# Reading the interface between an antibody and a Helicobacter arsenate reductase family protein

The target is an arsenate reductase family protein from Helicobacter. Its site is a surface of helices and connecting loops, where small hydrophobic side chains lie among charged and polar ones. The binder is an antibody Fv, made of a heavy and a light variable domain. All structures and binding effects described here are computed predictions, and none has been measured.

Target sequence: MMKVWGIKNCQSVKKALEVLERKNIAYVFIDYKKNPPSAAQIGQWVQQVGIDIVLNVKGKTYRDLQLKDKNLSLDAKIAMMCEYPTLIKRPILEKDEEVYFGFDEQKYEEIL

Starting design: VH: QVQLVQSGAEVKKPGASVKVSCKASGYTYTIYLLNWVRQAPGQGLEWMGWIVLSNGQTDYAQKVQGRVTMTADTSTSTAYMDLRSLRSDDTAVYYCARKYRDPTGDLNWVWGQGTTVTVSS VL: DIVMTQTPLSLSVTPGQPASISCKSSQSLLLEDGTNNLYWYLQKPGQPPQLLIYEASNRASGVPDRFSGSGSGTDFTLKISRVEAEDVGIYYCMQRRSVPMTFGQGTKVEIK

The predicted pose of the binder on its target:
């Protein structure tokens, strides 16, 4: 069963769900504002695809917390993402044993 | 389930240092931010910084930068806050605190019981 | 730094009557996901602070439903529908939108 993590108010998440629904693909949606991922879950994603894929450095949260200037370790980045889920790129698509971050329509057409 | 237990009260003279401990129990993962917050008598709360328990990385509030060192011992799940060059305006109750989301998803903030530090000449 | 301003600073309430506490921030606490990074705490005499409300409007686990939070952006309110003797203490708002996290001055609530 596919899992999609995200925040319902996010346009990129809505677009991802629309693609899955249009293709009649069964999925479970996890609103990570209400059910945030654990440090262990984030760590697993980081191990699979790397921190630069998982961590959202382009958002307002990253800038407001001044994270660029803090030279954060990997564990500190994971801890920050637990504290501030908007630091995690969204949507997150878990398909089989693979995980994909962010919405890219062309990529979704290729893997779905 | 997560509990934070702090060391006892301290009385210090100006210029001395103090080291406050905070022992965590009921949680096995160490990848989290432990915050230190203080409260001067009759005043509100003031954030001092955080430490990542697993590896000791810190971020300090500017007001205490240069006088504070936060450390952690993962084998005992104990964090330490060392404040140097004490001044009378460092008199406060010092708390450790963390955000904790239990397995059912309920959000809590866990605070230690506080450590009173009195700095007097 | 984001300045948090509470009013009133002191409140004397007859048991069973409502209470209302205002918190205003010098900058918006609204995150990109539509939530507000605003927290309410109660510090009972001789105790550390206890979380009441997170993200402006969500009650923490075990908090009675007579407590409610509302507001968005820069203006927030904590309401107690019927004050009880156990509600005595100092109430703080706190923001985690930006570094450093900052607290309001506190509102002391007493029974009349």
């Amino acid at each position: 069963m596919m899992k999609v993590w995200g925040i319902k108010n996010c346009q990129s998440v809505k677009k991802a769900l629309e693609v899955l629904e249009r293709k009649n693909i069964a999925y479970v949606f996890i609103d990570y504002k209400k059910n945030p991922p654990s440090a262990a879950q984030i760590g697993q994603w980081v191990q699979q695809v790397g921190i630069d894929i998982v961590l959202n450095v382009k958002g307002k949260t990253y800038r407001d917390l001044q994270l660029k200037d803090k030279n954060l370790s990997l564990d500190a980045k994971i801890a920050m993402m637990c504290e501030y889920p908007t630091l995690i790129k969204r949507p997150i698509l878990e398909k089989d044993e693979e995980v994909y971050f962010g919405f890219d329509e062309q990529k979704y057409e290729e893997i779905l | 389930q997560v509990q934070l237990v702090q060391s006892g009260a301290e009385v210090k003279k100006p210029g001395a240092s103090v080291k406050v401990s905070c022992k965590a129990s009921g949680y096995t993962y160490t990848i989290y931010l432990l915050n230190w917050v203080r409260q001067a008598p009759g005043q509100g709360l003031e954030w001092m910084g955080w430490i990542v328990l697993s590896n000791g990385q810190t971020d300090y509030a500017q007001k205490v930068q240069g006088r504070v060192t936060m450390t952690a011992d993962t084998s005992t799940s104990t964090a330490y806050m060392d404040l140097r060059s004490l001044r009378s305006d460092d008199t406060a109750v010092y708390y450790c605190a963390r955000k904790y989301r239990d397995p059912t998803g309920d959000l809590n903030w866990v605070w230690g019981q506080g450590t009173t530090v009195t700095v007097s000449s | 730094d984001i300045v948090m301003t509470q009013t009133p600073l002191s409140l004397s309430v007859t048991p069973g009557q409502p209470a209302s506490i205002s918190c205003k921030s010098s900058q918006s606490l609204l995150l990109e996901d539509g939530t507000n990074n605003l927290y309410w705490y109660l510090q009972k005499p001789g105790q550390p602070p206890q979380l009441l409300i997170y993200e402006a409007s969500n009650r923490a686990s075990g908090v009675p439903d007579r407590f409610s939070g509302s507001g968005s952006g820069t203006d927030f309110t904590l309401k107690i529908s019927r004050v009880e003797a156990e509600d005595v203490g100092i109430y703080y708002c706190m923001q985690r939108r930006s570094v450093p996290m900052t607290f309001g001055q506190g509102t002391k609530v007493e029974i009349k």

Binder residues carry the prefix H: for the heavy chain or L: for the light chain, and target residues have no prefix. Numbering runs sequentially along each chain and follows no antibody convention. Each design is made from, and compared with, the best one so far, called the parent.

At the start, the heavy chain mainly faces the stretch from K70 to E83, which runs from a loop into a helix. The light chain covers K60, T61, D64 and L65, and also reaches I7, K33, E83, Y84 and T86.

## CDR-H1 and the helix around A79

Design 1 makes the edit H:L33R, and predicted binding is greatly reduced. In the parent, this CDR-H1 leucine rests against A79, M80 and E83. With arginine, the complex cannot be placed reliably, so there are no new contacts to read. Although arginine could in principle pair with E83, the likely difficulty is fitting a long, charged side chain against the nonpolar A79 and M80. The starting design remains the parent.

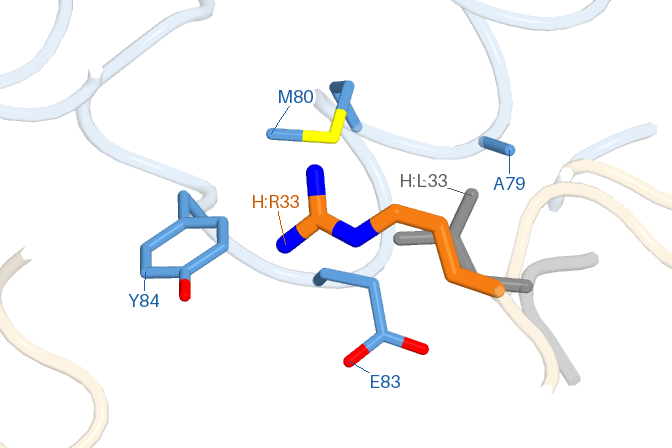
H:L33R is laid onto the parent's pose near A79, M80, E83 and Y84, with the old side chain gray, the new one orange and target residues blue. Throughout, dashed lines are the polar contacts of just the one model drawn; a bond that most other predictions lack is treated as absent in the text.

## The light chain around K60 and D64

Design 2 combines L:R97H and L:V99P in CDR-L3 and is predicted to bind better. L:R97 forms a salt bridge with D64, but it also brings its positive charge close to K60. Histidine, shorter and mostly uncharged, hydrogen-bonds to both, which plausibly relieves the repulsion while keeping D64 engaged. Proline preserves the valine's contact with L65 and may stiffen the loop.

Elsewhere, the backbone of L:L30 gains a hydrogen bond to K60, and L:D33 gains a salt bridge with K33. Neither edit is tested alone, so the credit belongs to the pair, and both are carried forward.

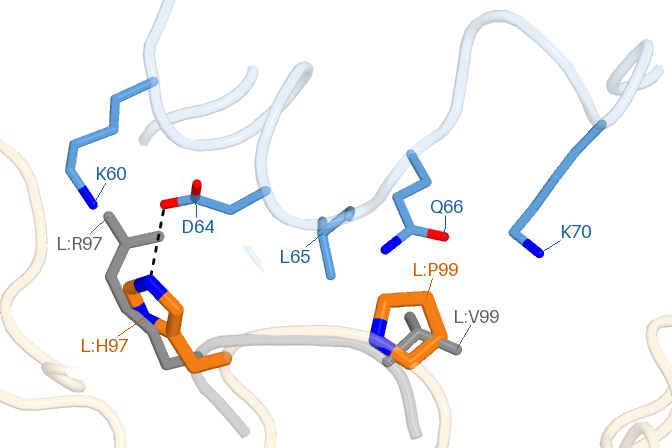
L:R97H and L:V99P are shown with K60, D64, L65, Q66 and K70.

Design 3 introduces L:L31I in CDR-L1, an edit predicted to be beneficial. The leucine only grazes T61, and the isoleucine makes similarly faint contact with K33, T61 and T86. Such light contacts do not explain the gain, though moving the branch point nearer the backbone could alter how the loop sits. This design becomes the parent.

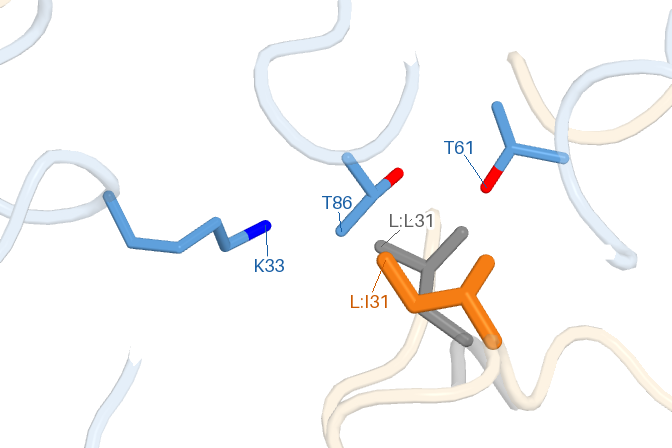
L:L31I is shown beside K33, T61 and T86.

Design 4 changes the neighboring residue with L:L30T, and predicted binding is reduced. The parent's backbone hydrogen bond to K60 gives way to a glancing contact. K33 also loses its salt bridges with L:D33 and L:E55 and its hydrogen bond with L:T35. These more distant losses suggest that the leucine helps position CDR-L1: a side chain can matter even when the backbone makes the bond. The edit is dropped.

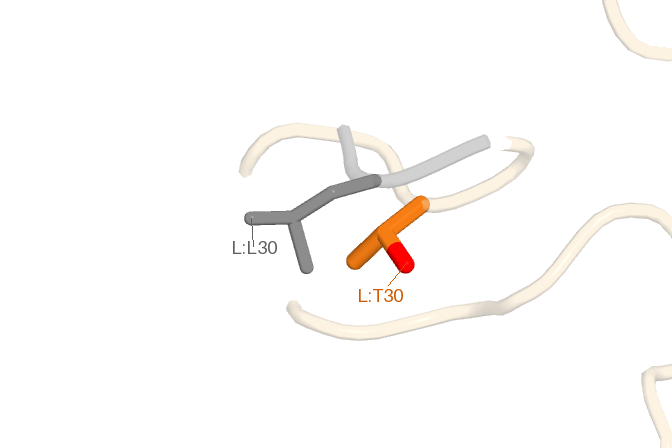
L:L30T is shown with no target residue close enough to be drawn.

## CDR-H1, CDR-H2 and CDR-L1 near D75 and T61

Design 5 pairs H:N55H with L:L30V and is predicted to bind worse. In CDR-H2, the asparagine's hydrogen bond to S73 is replaced by a histidine lying against S73 and D75. In CDR-L1, valine keeps the backbone hydrogen bond to K60. The lost bond to S73 is a plausible cause, but a cost from the smaller valine cannot be excluded. Neither edit is kept.

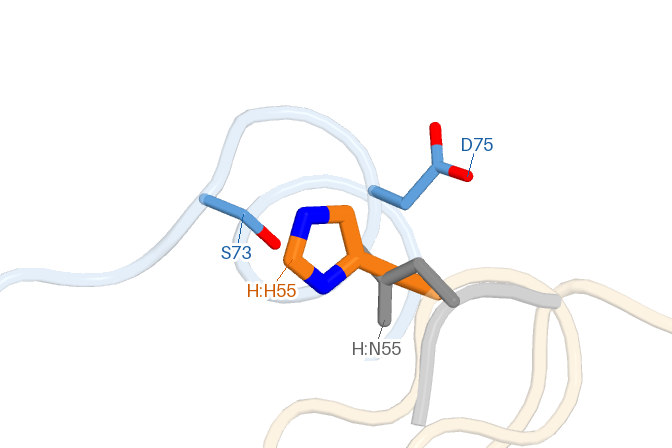
H:N55H is shown next to S73 and D75.

Design 6 carries H:I31Q, which is predicted to be strongly deleterious. The CDR-H1 isoleucine nestles among A39, D75, I78 and A79. Glutamine trades that packing for a hydrogen bond to D75, and H:Y29 loses its contact with A40. A polar group must give up bonds to water to form such a bond, so the return is probably too small to pay for the lost hydrophobic contact. The isoleucine stays.

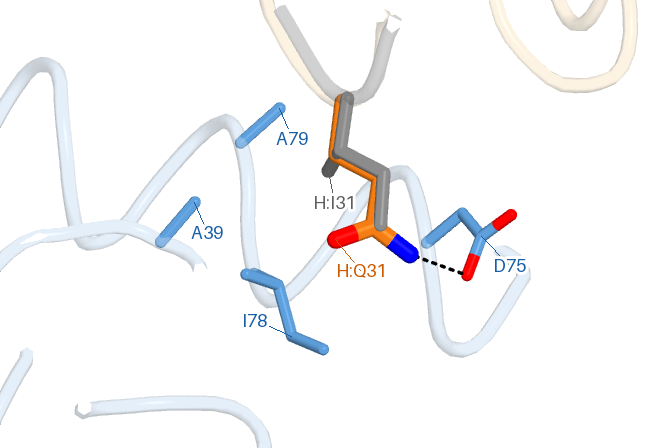
H:I31Q is shown among A39, D75, I78 and A79.

With L:E32Y, design 7 is predicted to bind far worse. The parent's CDR-L1 glutamate lies against K60 and T61, hydrogen-bonding to their backbone and to the T61 side chain. The tyrosine variant yields no trustworthy binding arrangement. A bulky aromatic ring presumably cannot reproduce the way a carboxylate accepts hydrogen bonds from neighboring donors. The parent is retained.

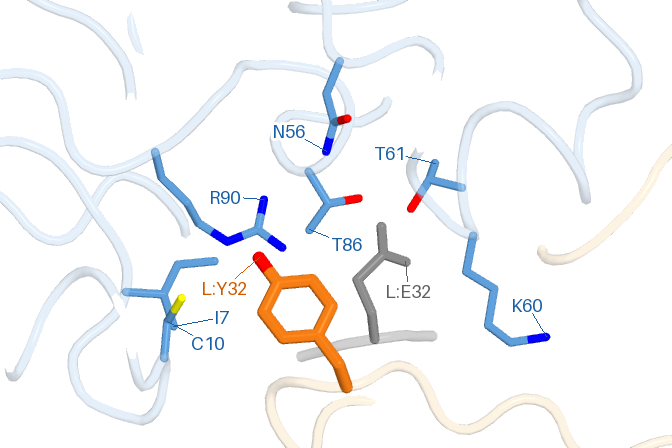
L:E32Y is shown with surrounding target residues including K60, T61, T86 and R90.

## The heavy chain at M80 and P36

Design 8 makes the edit H:L33F, and predicted binding is essentially unchanged. Phenylalanine keeps the leucine's contacts with A79 and M80 and touches A76 in place of E83. H:W50 gains contact with L72, while H:V52 loses contact with D75 and L:T35 loses its hydrogen bond to K33. Read alongside the arginine of design 1, this suggests that the position accepts extra bulk if it is hydrophobic. The parent keeps its leucine.

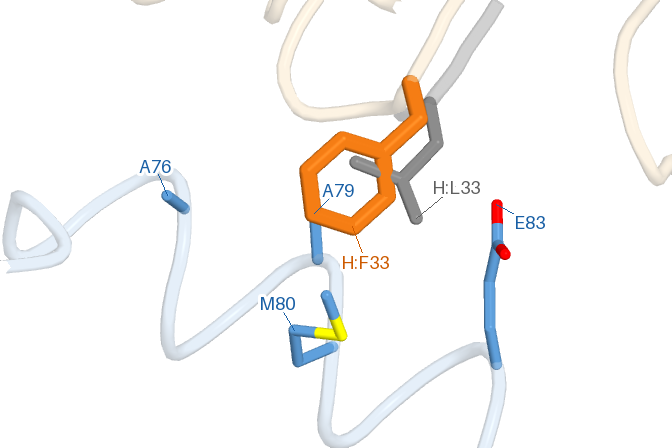
H:L33F is shown against A76, A79, M80 and E83.

In design 9, the CDR-H3 edit H:R101K is predicted to be neutral. Arginine leans against P36, whereas lysine hydrogen-bonds to its backbone, and H:L107 comes into contact with that proline. The charge is conserved, and one way of holding P36 appears about as good as the other. The edit is not carried forward.

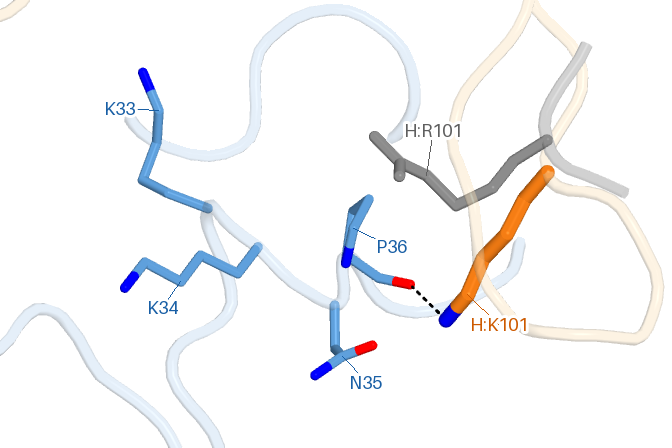
H:R101K is shown near K33, K34, N35 and P36.

## Polar contacts at T61 and S73

Design 10 introduces L:E32N, and predicted binding is reduced. The glutamate's hydrogen bonds to K60 and T61 disappear, and asparagine merely brushes K60, T61, T86 and R90. A new contact between L:P99 and Q66 does not make up the difference. Asparagine and tyrosine can both form hydrogen bonds, so polarity alone seems insufficient here, and glutamate's reach, shape or charge probably matters. The glutamate stays.

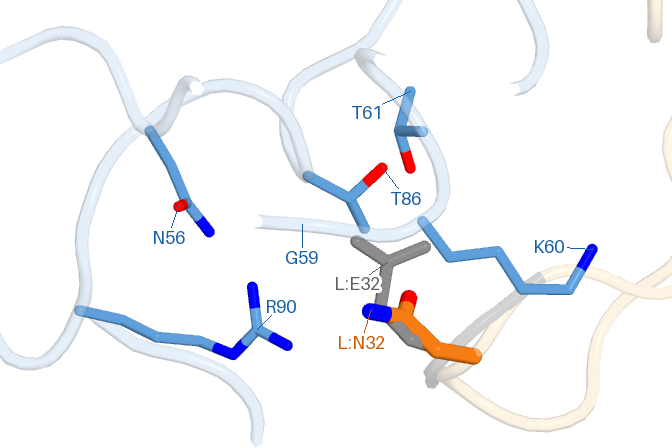
L:E32N is shown with nearby target residues including K60, T61, T86 and R90.

Design 11 carries H:N55D, and predicted binding is improved. Aspartate is almost the same shape as asparagine and keeps the hydrogen bond to S73, which the histidine of design 5 loses. A charged acceptor may strengthen that bond, although it also places a negative charge near D75. Across the interface, the hydrogen bond from L:H97 to K60, which comes and goes between designs, is regained. The contacts leave the cause uncertain, but the nearby like charge does not prevent a gain. This design becomes the parent.

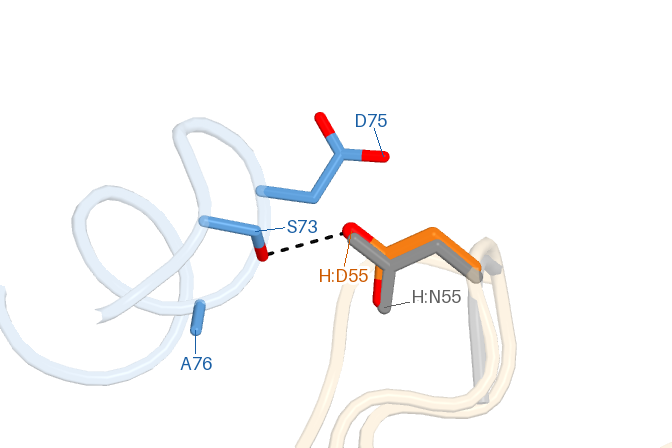
H:N55D is shown beside S73, D75 and A76.

## The heavy-chain loops and the stretch from N71 to E83

Design 12 combines H:L33R with H:Q57N and is predicted to bind much worse. In the parent, H:L33 covers A79, M80 and E83. H:Q57, in CDR-H2, lies along L72 and S73 and hydrogen-bonds to the backbone of N71 and S73, as well as to the S73 side chain. No dependable placement emerges for the variant. The arginine is the likely cause, since it has a similar effect alone in design 1. Both edits are discarded.

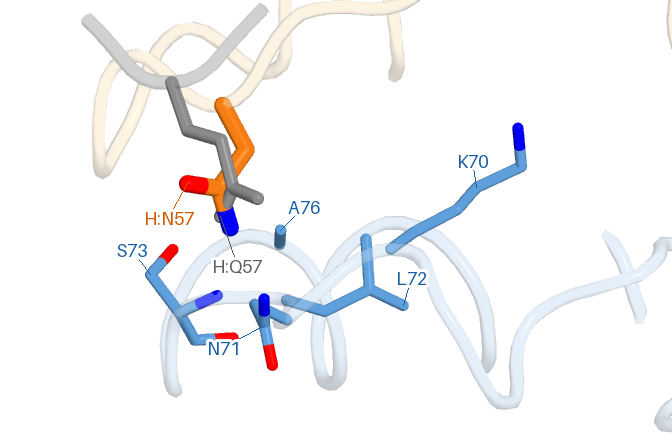
H:Q57N is laid onto the parent's pose near K70, N71, L72, S73 and A76.

Design 13 joins H:Q57N to H:K99R, a combination predicted to be neutral. The shorter asparagine still bonds to the backbone of N71 and S73. It gives up the L72 contact and the bond to the S73 side chain, and now touches A76. In CDR-H3, arginine stays against E83 but lacks the lysine's hydrogen bond to its backbone. Meanwhile H:D55 gains contact with D75, and L:H97 loses its bond to K60.

Both edits conserve the chemistry of their positions, which may be why the pair is tolerated, though opposing effects could be cancelling. The result also supports blaming H:L33R for design 12. The parent does not change.

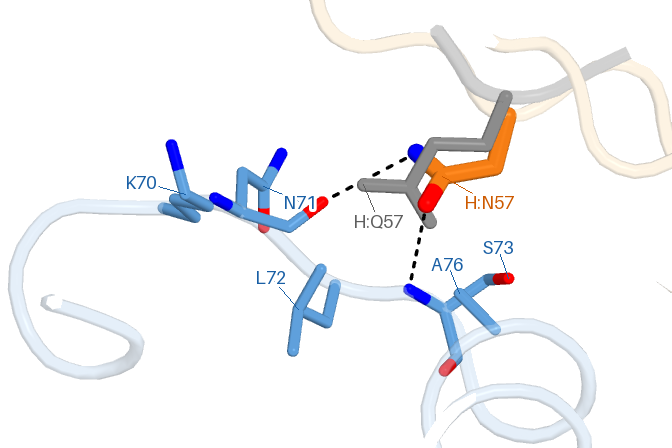
H:Q57N is shown alongside K70, N71, L72, S73 and A76.

Design 14 applies H:L33R alone to the current parent, where it is predicted to be strongly deleterious. The leucine's fit against A79, M80 and E83 again gives way to a complex too uncertain to interpret. The edits accumulated elsewhere apparently cannot offset a charge on this largely nonpolar patch, and leucine is retained.

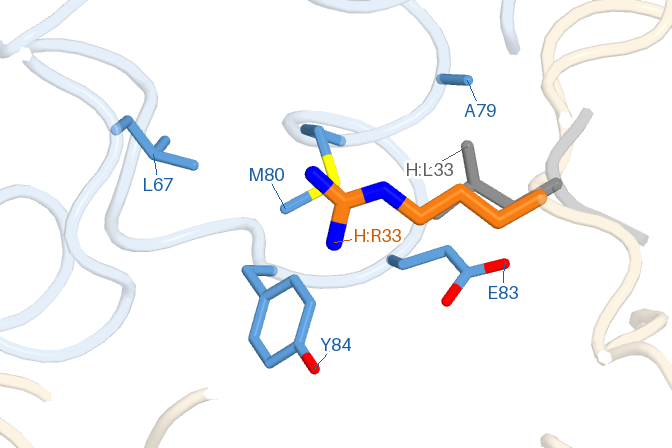
H:L33R is laid onto the parent's pose among L67, A79, M80, E83 and Y84.

Design 15 makes the CDR-H3 edit H:T104S, leaving predicted binding about unchanged. Neither threonine nor serine has a persistent contact with the target, so removing a methyl group probably matters little to the interface. The edit is not adopted.

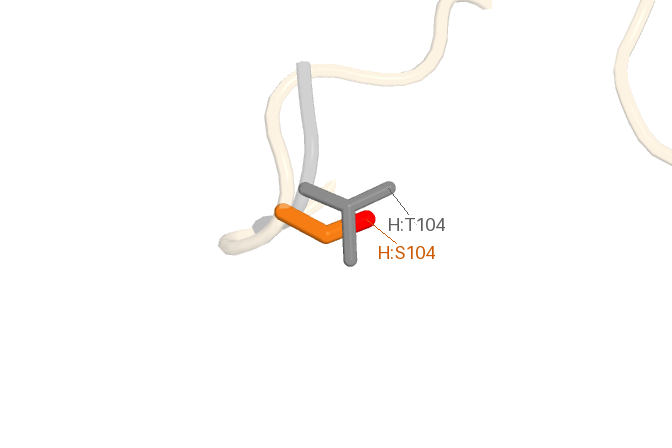
H:T104S is shown with no target residue near enough to be drawn.

## The interface as a whole

The best design overall is design 11, which carries H:N55D, L:L31I, L:R97H and L:V99P. It is predicted to bind far better than the starting design, and its interface is modelled with confidence.

Final design: VH: QVQLVQSGAEVKKPGASVKVSCKASGYTYTIYLLNWVRQAPGQGLEWMGWIVLSDGQTDYAQKVQGRVTMTADTSTSTAYMDLRSLRSDDTAVYYCARKYRDPTGDLNWVWGQGTTVTVSS VL: DIVMTQTPLSLSVTPGQPASISCKSSQSLLIEDGTNNLYWYLQKPGQPPQLLIYEASNRASGVPDRFSGSGSGTDFTLKISRVEAEDVGIYYCMQRHSPPMTFGQGTKVEIK

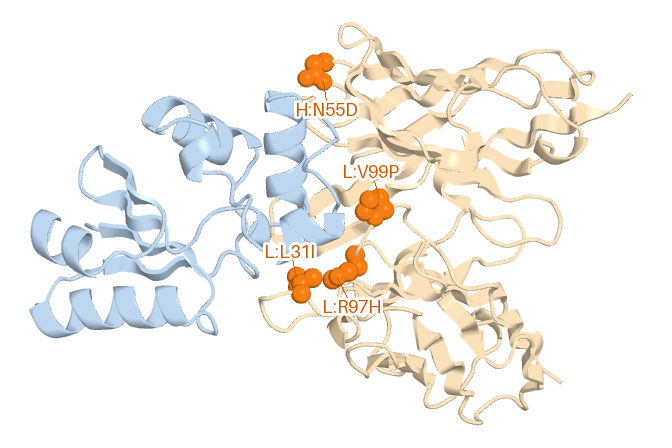
The whole final complex is shown with the target pale blue, the binder pale orange and the side chains that differ from the start as orange spheres.

On the helix around A79, the predictions favor hydrophobic side chains: isoleucine at H:31, and leucine or phenylalanine at H:33. On the adjoining loop they favor hydrogen-bonding groups, with aspartate at H:55 facing S73 and an amide at H:57 reading the backbone.

In the light chain, they favor glutamate at L:32 against K60 and T61, supported by leucine at L:30 and isoleucine at L:31. Histidine at L:97 and proline at L:99 are favored as a pair over K60, D64 and L65. The salt bridges from H:D59 to K70 and from L:R96 to E83 appear in both the starting and final designs, though no edit tests them, and the conservative edits tried in CDR-H3 bring no predicted gain.

The predictions argue against arginine at H:33, glutamine at H:31 and tyrosine at L:32 above all, and also against asparagine at L:32, threonine at L:30, and the pairing of H:N55H with L:L30V. They favor a binder that keeps the nonpolar helix face covered and meets the target's polar groups with side chains of suitable length and shape.